# Editing a minibinder against an Asticcacaulis lipoprotein

The target is a lipoprotein from Asticcacaulis.

Target sequence: MTARILTAALLLGLAACASAPAPHASASDGARRWPLTEAETCDMIVQVAKQVGEGPFDADIKREGSRGIDCSAQLKAAGLAIFPASRMNAPNVQISVQDRGWVFHEPRFTDDTEAVIQMDFLCRGLCGHGEEVTIRLQDGGWKIVKRHQTWIS

Starting binder sequence: NNLEELIKALRENKDNVFEIYREFRDKIKKEFPGYEFFVTKNFLLIKRPDGSYLFVPLDGKPPIYLPKEKEEDVKELLKKHGLPPFE

Predicted complex (target, then binder):
């Protein structure tokens, strides 16, 4: 009885169809440019933080007009010092006088392989300084290629 | 006073605003205790002890006084420039 061997072939064909439905329509339409997924943002932030060196880093990546992105798991896995995770549970929490560290803003792409990130080293009040880094996709990773001061307090 | 000197120097040397501010910082903070300063290439922002702000464009436009009640406008301006909305 040779019935429905084509069914097994269709299951193998479904494996080929995985290339079509796997985020293809939504992911390929410029999602890499703006905005990133949260996972992609955190991966980029970890790479940048490693090049910045000294922390601690606020794990809450700032987005204009919305909740931040929680990168605590990725920063911890990379061995980077972070702010307490409890700050991520209070969306209105501001940097207090007791906290100091780097805060990242959501990357802004200037083309497919280049982005800019505002980084602020914050301390009490109008304290600290800010930098904008330009990062470029090179050799499968994001590299800081330019770094300049944007504010000082 | 040192603040007037700082503003003049910043406006005259826009390519060096951060170095100029670092040279003045200790003097102006001693002269104006309780004042907070925020310098960019485009403006100097001053927070007074009463919570009001003085916004000083470095392009020659006149300073803008923002009372404490307008603090959300200052925060929104900072956000538009990708800058932290300080407490």

All structures and outcomes described here are model predictions, and none has been measured experimentally.

## F18N and E87T

The variant with F18N and E87T is predicted to bind far worse than the starting design. Binder F18, in helix 2, originally lies against the target strand formed by Q149, T150, W151 and I152, while binder E87, the C-terminal residue, has no consistent contact. The variant cannot be placed reliably on the target. Trading a large aromatic ring for a small polar amide is the likelier cause, though the pair does not isolate it. Neither edit is kept.

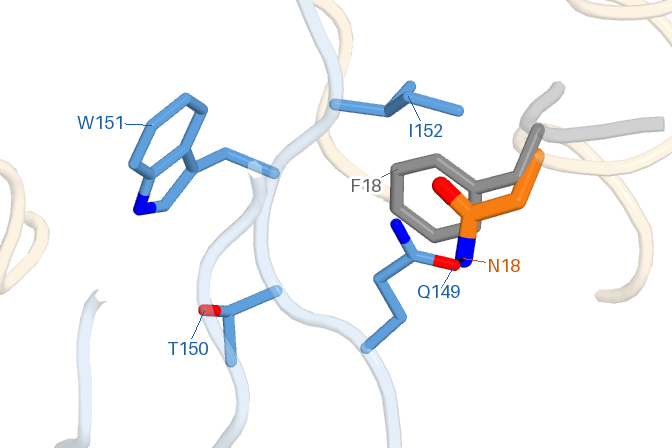
F18N is shown with the old side chain in gray, the new one in orange, and target Q149, T150, W151 and I152 in blue. Each close-up shows one of several predicted models, with close polar atoms joined by dashes; the description keeps to bonds found in a majority of the models.

## K41Q and F86K

Judged against the best design so far, the K41Q and F86K variant has a predicted hold that is neither firmer nor looser. Binder loop position 41 only grazes target T150 as either residue. In the binder's tail, F86 rests on target L122, L126 and W151, whereas K86 retains just L126. The ring therefore seems dispensable despite its hydrophobic contacts. Both edits are set aside.

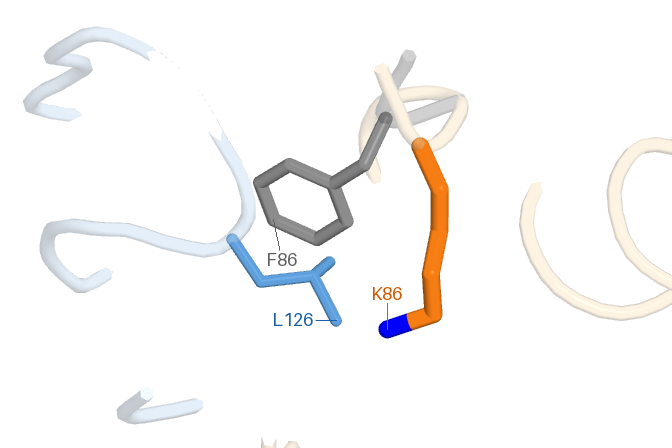
F86K is shown beside target L126, with the old binder laid onto the new pose.

## E87R

The sequence containing E87R is predicted to bind about as tightly as the best design so far. Where binder E87 has no lasting contact, arginine brushes target M88, L122, C123 and G125. Such glancing contacts apparently add little, even with the side chain's charge reversed, and the edit is dropped.

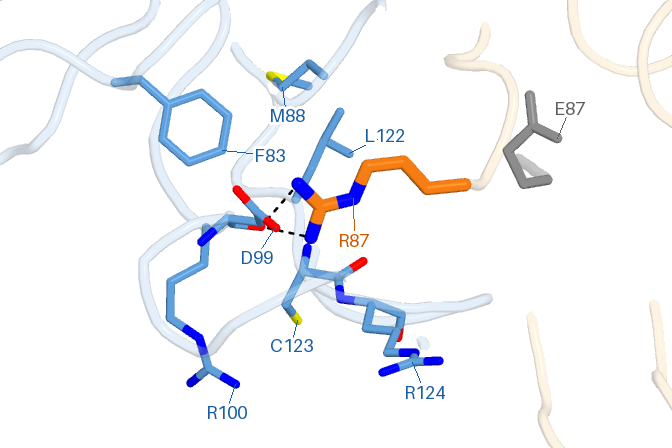
E87R is shown among target residues including M88, L122, C123 and R124.

## R22N and F38Y

When R22N and F38Y are modeled together, the complex is greatly destabilized, and no dependable pose emerges. Before the edits, binder R22 in helix 2 hydrogen-bonds to target Q149 and leans on I152, while binder F38 in strand 1 sits against target W151. Asparagine may be too short to replace arginine, or tyrosine's hydroxyl may fit poorly. The pair cannot separate these possibilities, and neither edit is kept.

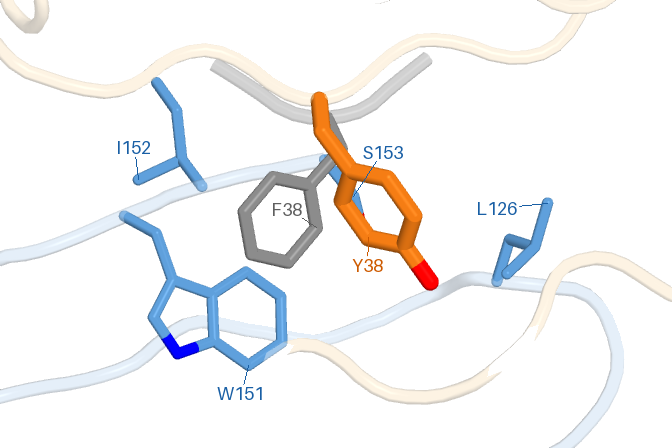
F38Y is shown with target L126, W151, I152 and S153.

## K29N

Against the target, K29N makes for an essentially unchanged binder in the prediction. Binder K29, in helix 2, only skims the target's terminal S153, and asparagine makes no consistent contact. There seems to be little to lose here in this design, and K29 stays.

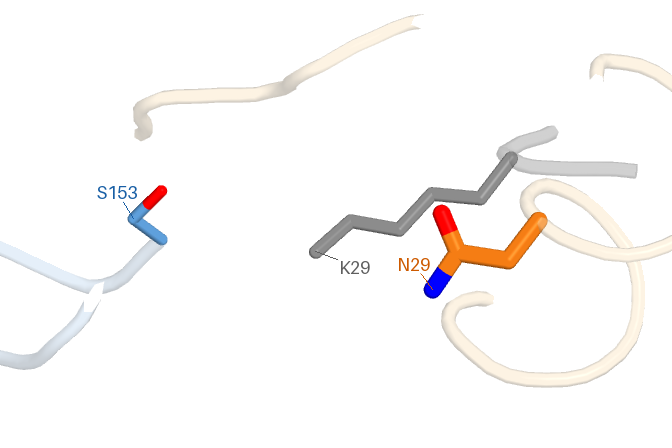
K29N is shown near target S153.

## F18S

Versus the best design so far, the F18S variant is predicted to be by far the weaker binder. The binder's ring no longer covers the target strand from Q149 to I152, and the complex has no reliable pose. This time the edit stands alone, so the loss belongs to position 18. Serine is probably too small and polar to replace that buried surface, which also suggests that F18N could account for the earlier result. F18 stays.

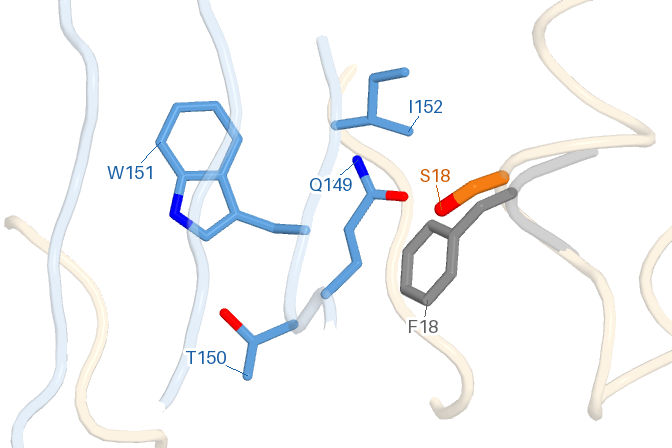
F18S is shown with target Q149, T150, W151 and I152, with the variant laid onto the earlier design's pose.

## F38K and E87Q

The variant with F38K and E87Q is a predicted improvement on the best design so far. Binder position 38 goes from resting on target W151 to merely grazing W151 and I152, while Q87 gains a contact with target R124. Nearby, binder V39 now packs against target I152, and binder E36 stops packing against target L126.

The strand may settle more favorably without the ring, or the neutral glutamine may suit the tail's surroundings. Neither edit can be credited separately, and both are carried forward.

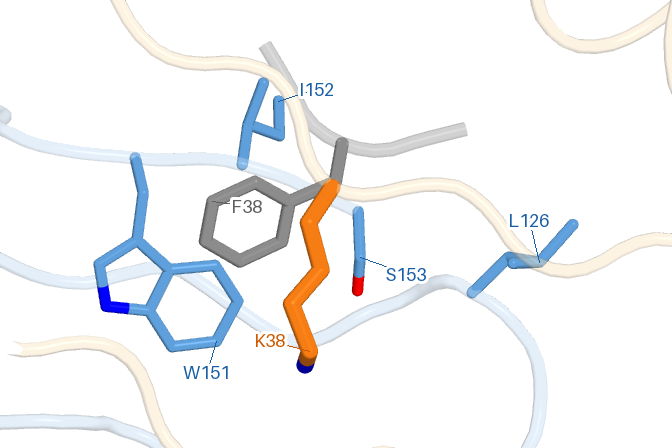
F38K is shown with target L126, W151, I152 and S153.

## R22Y

Judged against the best design so far, the R22Y variant's predicted hold is looser. Like arginine, tyrosine at binder position 22 hydrogen-bonds to target Q149 and lies against I152. Binder K29 even gains a hydrogen bond to the backbone of target L126, and binder E36 regains its packing there. These contacts do not explain the decline, although arginine's charge or flexibility may matter. R22 stays.

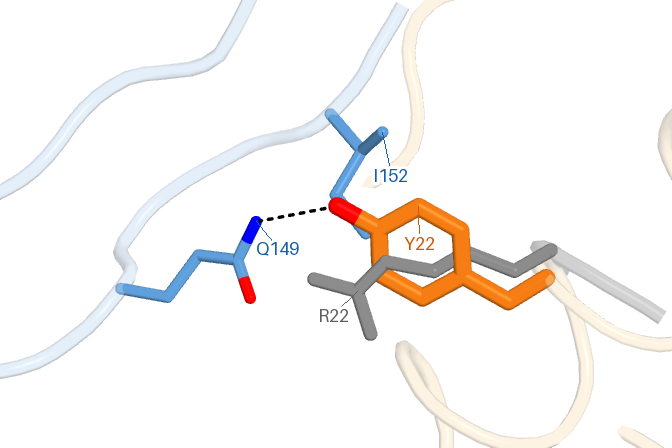
R22Y is shown with target Q149 and I152.

## R25G and K79E

The sequence containing R25G and K79E is predicted to bind more loosely than the best design so far. Binder R25, in helix 2, hydrogen-bonds to the backbone of target L126 and packs against I152, and glycine does neither. Binder K79, in helix 3, lightly touches target E64, whereas E79 has no lasting contact. Binder K29 and E36 again pick up contacts with target L126.

Glycine removes a side chain and tends to weaken helices, while glutamate may be repelled by target E64. Either could contribute, and both edits are discarded.

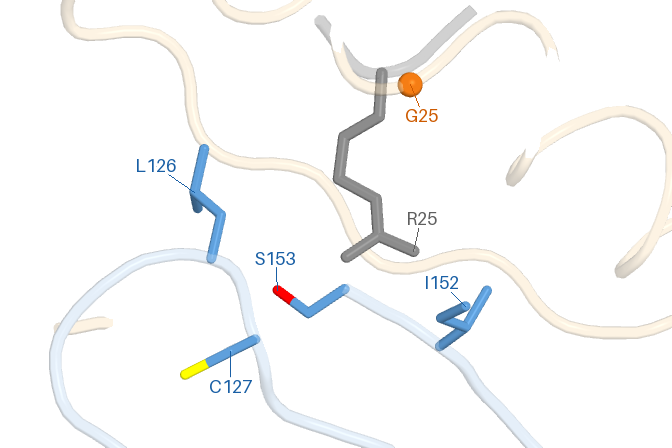
R25G is shown with target L126, C127, I152 and S153.

## Y65D and K79R

When Y65D and K79R are modeled together, the complex is stabilized. Binder position 65, in strand 4, has no consistent target contact before or after. At binder position 79, lysine's faint contact becomes a salt bridge between arginine and target E64. The bridge is a tempting explanation, but Y65D could act indirectly through the binder's fold or charge. Both edits are carried forward.

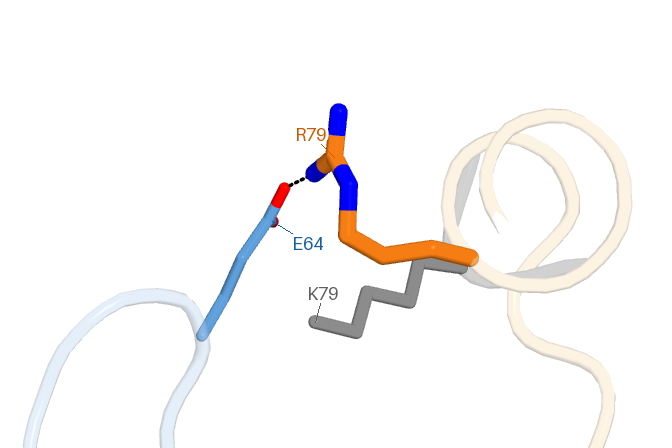
K79R is shown with target E64.

## F18L and F37Y

Against the target, F18L with F37Y makes for a far worse binder in the prediction. Binder L18 still meets target Q149, T150 and I152 but misses W151. In strand 1, binder F37 packs against target L126 and hydrogen-bonds through its backbone to S153, whereas Y37 only brushes I152 and S153.

The losses spread: binder R22 and V39 stop packing against target I152, and binder R25 loses its hydrogen bond to target L126. Hydrophobicity alone may be insufficient at position 18, but F37Y could equally be responsible. Neither edit is kept.

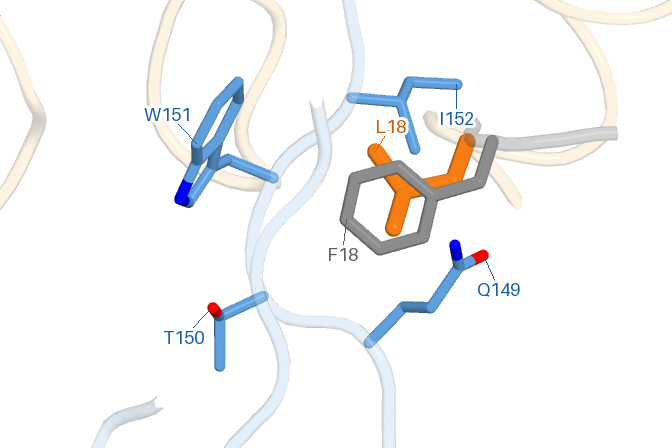
F18L is shown with target Q149, T150, W151 and I152.

## R79Q

Versus the best design so far, the R79Q variant is predicted to be about as good a binder. The salt bridge from binder position 79 to target E64 shrinks to a glancing contact at no evident cost. This weakens the case that the bridge drove the gain from Y65D and K79R, as fits the general tendency of surface ion pairs to add little in water. R79 stays.

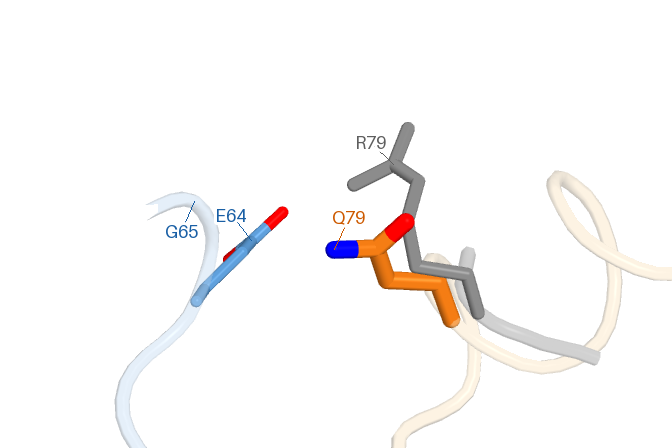
R79Q is shown with target E64 and G65.

## Y21L

The Y21L variant is a large predicted regression from the best design so far. Binder position 21, in helix 2, lies against target I152 and S153 as either tyrosine or leucine, but binder V39 loses its packing against target I152. That modest change hardly explains so large a fall. Leucine's shorter, branched, wholly nonpolar side chain may fit poorly beside the end of the target chain. Y21 stays.

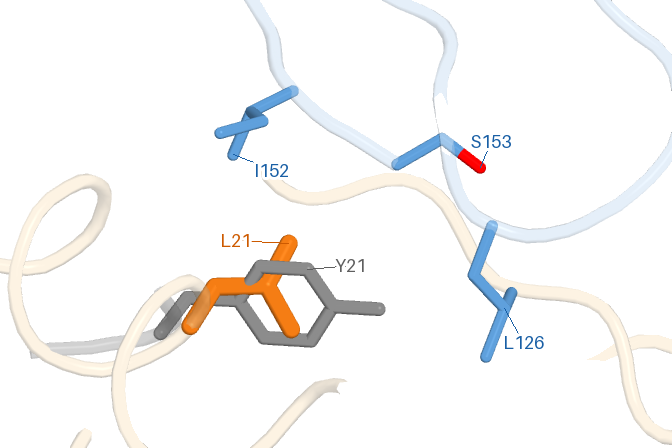
Y21L is shown with target L126, I152 and S153.

## F37K and V39F

Judged against the best design so far, the F37K and V39F variant's predicted hold is far looser. Binder K37 loses both the packing against target L126 and the backbone hydrogen bond to S153, only grazing I152 and S153. Binder F39 keeps its backbone pairing with target I152 but loses valine's packing there. Binder Y21 gains a hydrogen bond to the backbone of target S153.

A charge at 37, extra bulk at 39, or both may disturb the way binder strand 1 meets the target. Both edits are discarded.

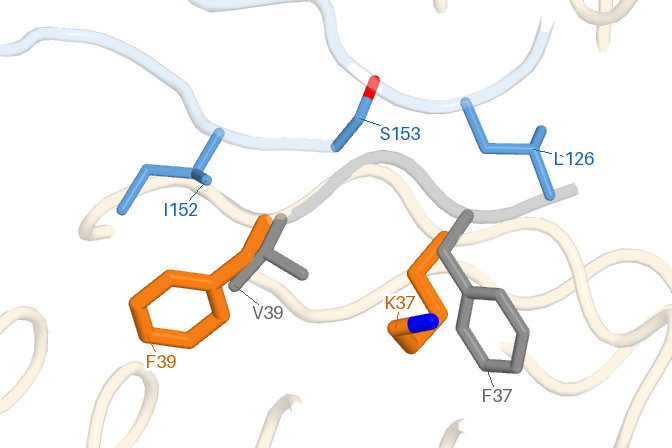
V39F and F37K are shown with target L126, I152 and S153.

## Y21R and K29R

The sequence containing Y21R and K29R is predicted to bind about as tightly as the best design so far. Binder R21 keeps the contact with target I152 but not S153, and binder position 29 rests on target L126 as either residue. Binder F37 gains packing against target S153, while binder R22 and V39 lose theirs against target I152.

Losing the V39 contact is thus unlikely to explain Y21L by itself. Arginine shares tyrosine's long reach and polar tip, which may be what position 21 needs, though K29R could be compensating. Neither edit is kept.

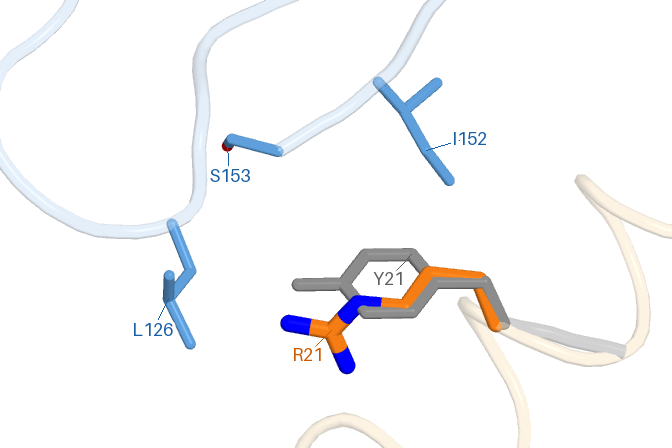
Y21R is shown with target L126, I152 and S153, with the old binder laid onto the new pose.

## F37I

When F37I is modeled, the complex is stabilized. Binder I37 gives up the ring's contact with target L126 but retains the backbone hydrogen bond to S153, which both the Y37 and K37 variants lose. No added contact explains the gain. Isoleucine is β-branched and favors strands, so it may support the backbone geometry that pairs with the target. The edit is carried forward.

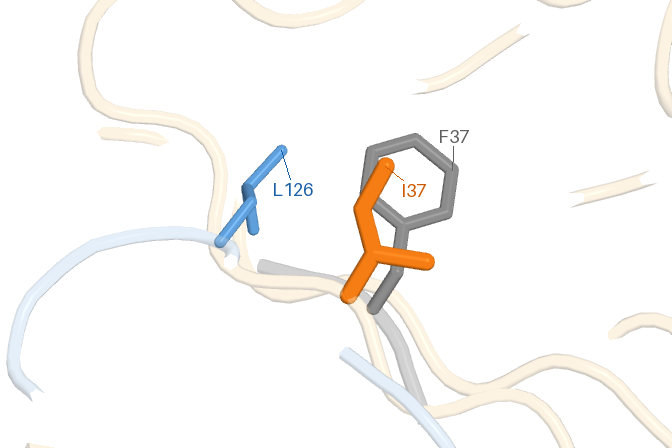
F37I is shown near target L126.

## R25I

Against the target, R25I makes for a worse binder in the prediction. Isoleucine at binder position 25 still rests on target L126 but cannot make arginine's hydrogen bond to its backbone. Binder P84 also loses contact with target D120. Together with the R25G variant, this suggests that the position benefits from a long hydrogen-bond donor. R25 stays.

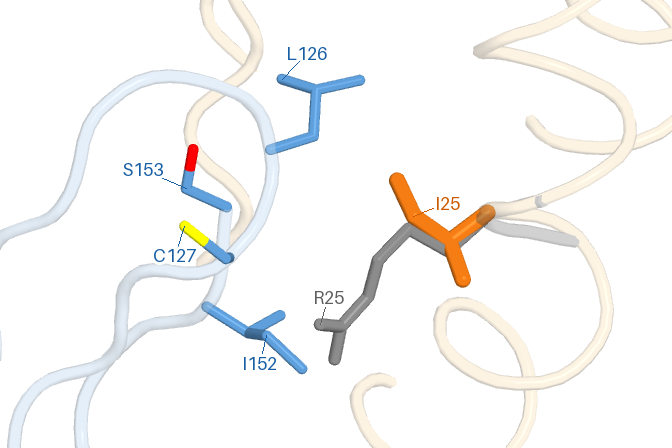
R25I is shown with target L126, C127, I152 and S153.

## What this target wants from a binder

The best design overall carries F37I, F38K, Y65D, K79R and E87Q. It is predicted to bind far better than the starting design, and its interface is modeled with confidence.

Final binder sequence: NNLEELIKALRENKDNVFEIYREFRDKIKKEFPGYEIKVTKNFLLIKRPDGSYLFVPLDGKPPIDLPKEKEEDVKELLRKHGLPPFQ

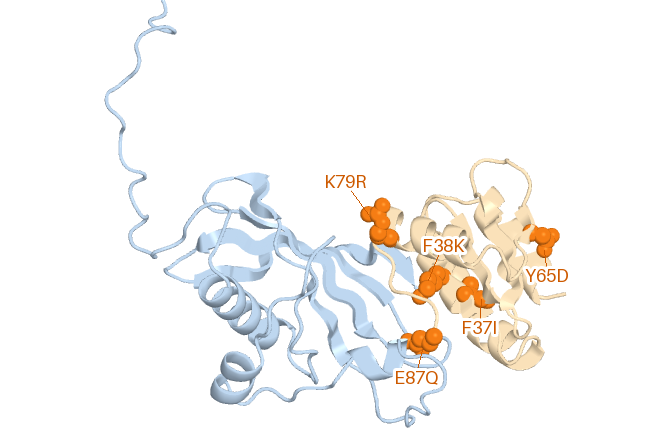
The whole final complex is shown with the target in pale blue, the binder in pale orange, and side chains that differ from the start as orange spheres.

The predictions favor a binder that grips the target's C-terminal stretch, Q149 to S153, and the nearby L126 loop. Binder helix 2 supplies the most sensitive side chains. Phenylalanine is favored at 18, covering target Q149 to I152. Position 21 seems to need length and a polar tip beside target I152, as tyrosine provides. Arginine is favored at 22, reaching target Q149, and at 25, reaching the backbone of target L126. Binder K29 also bonds to that backbone in the final design, though its importance is less clear.

Binder strand 1 supplies backbone hydrogen bonds, from position 37 to target S153 and from 39 to target I152. The favored design has compact, β-branched residues at both, isoleucine and valine, and needs no ring at 38. Binder L83 and P84 cover target W151, with P84 also meeting D120 and L122, but neither is tested by an edit. Binder positions 41, 86 and 87 appear tolerant, and the salt bridge from binder R79 to target E64 appears optional.

The predictions argue against a small polar residue at binder position 18, leucine at 21, tyrosine at 22 and loss of the hydrogen-bond donor at 25. F18L, R22N, F37Y, F37K, F38Y, V39F and K79E also warrant caution, though each appears only alongside another edit.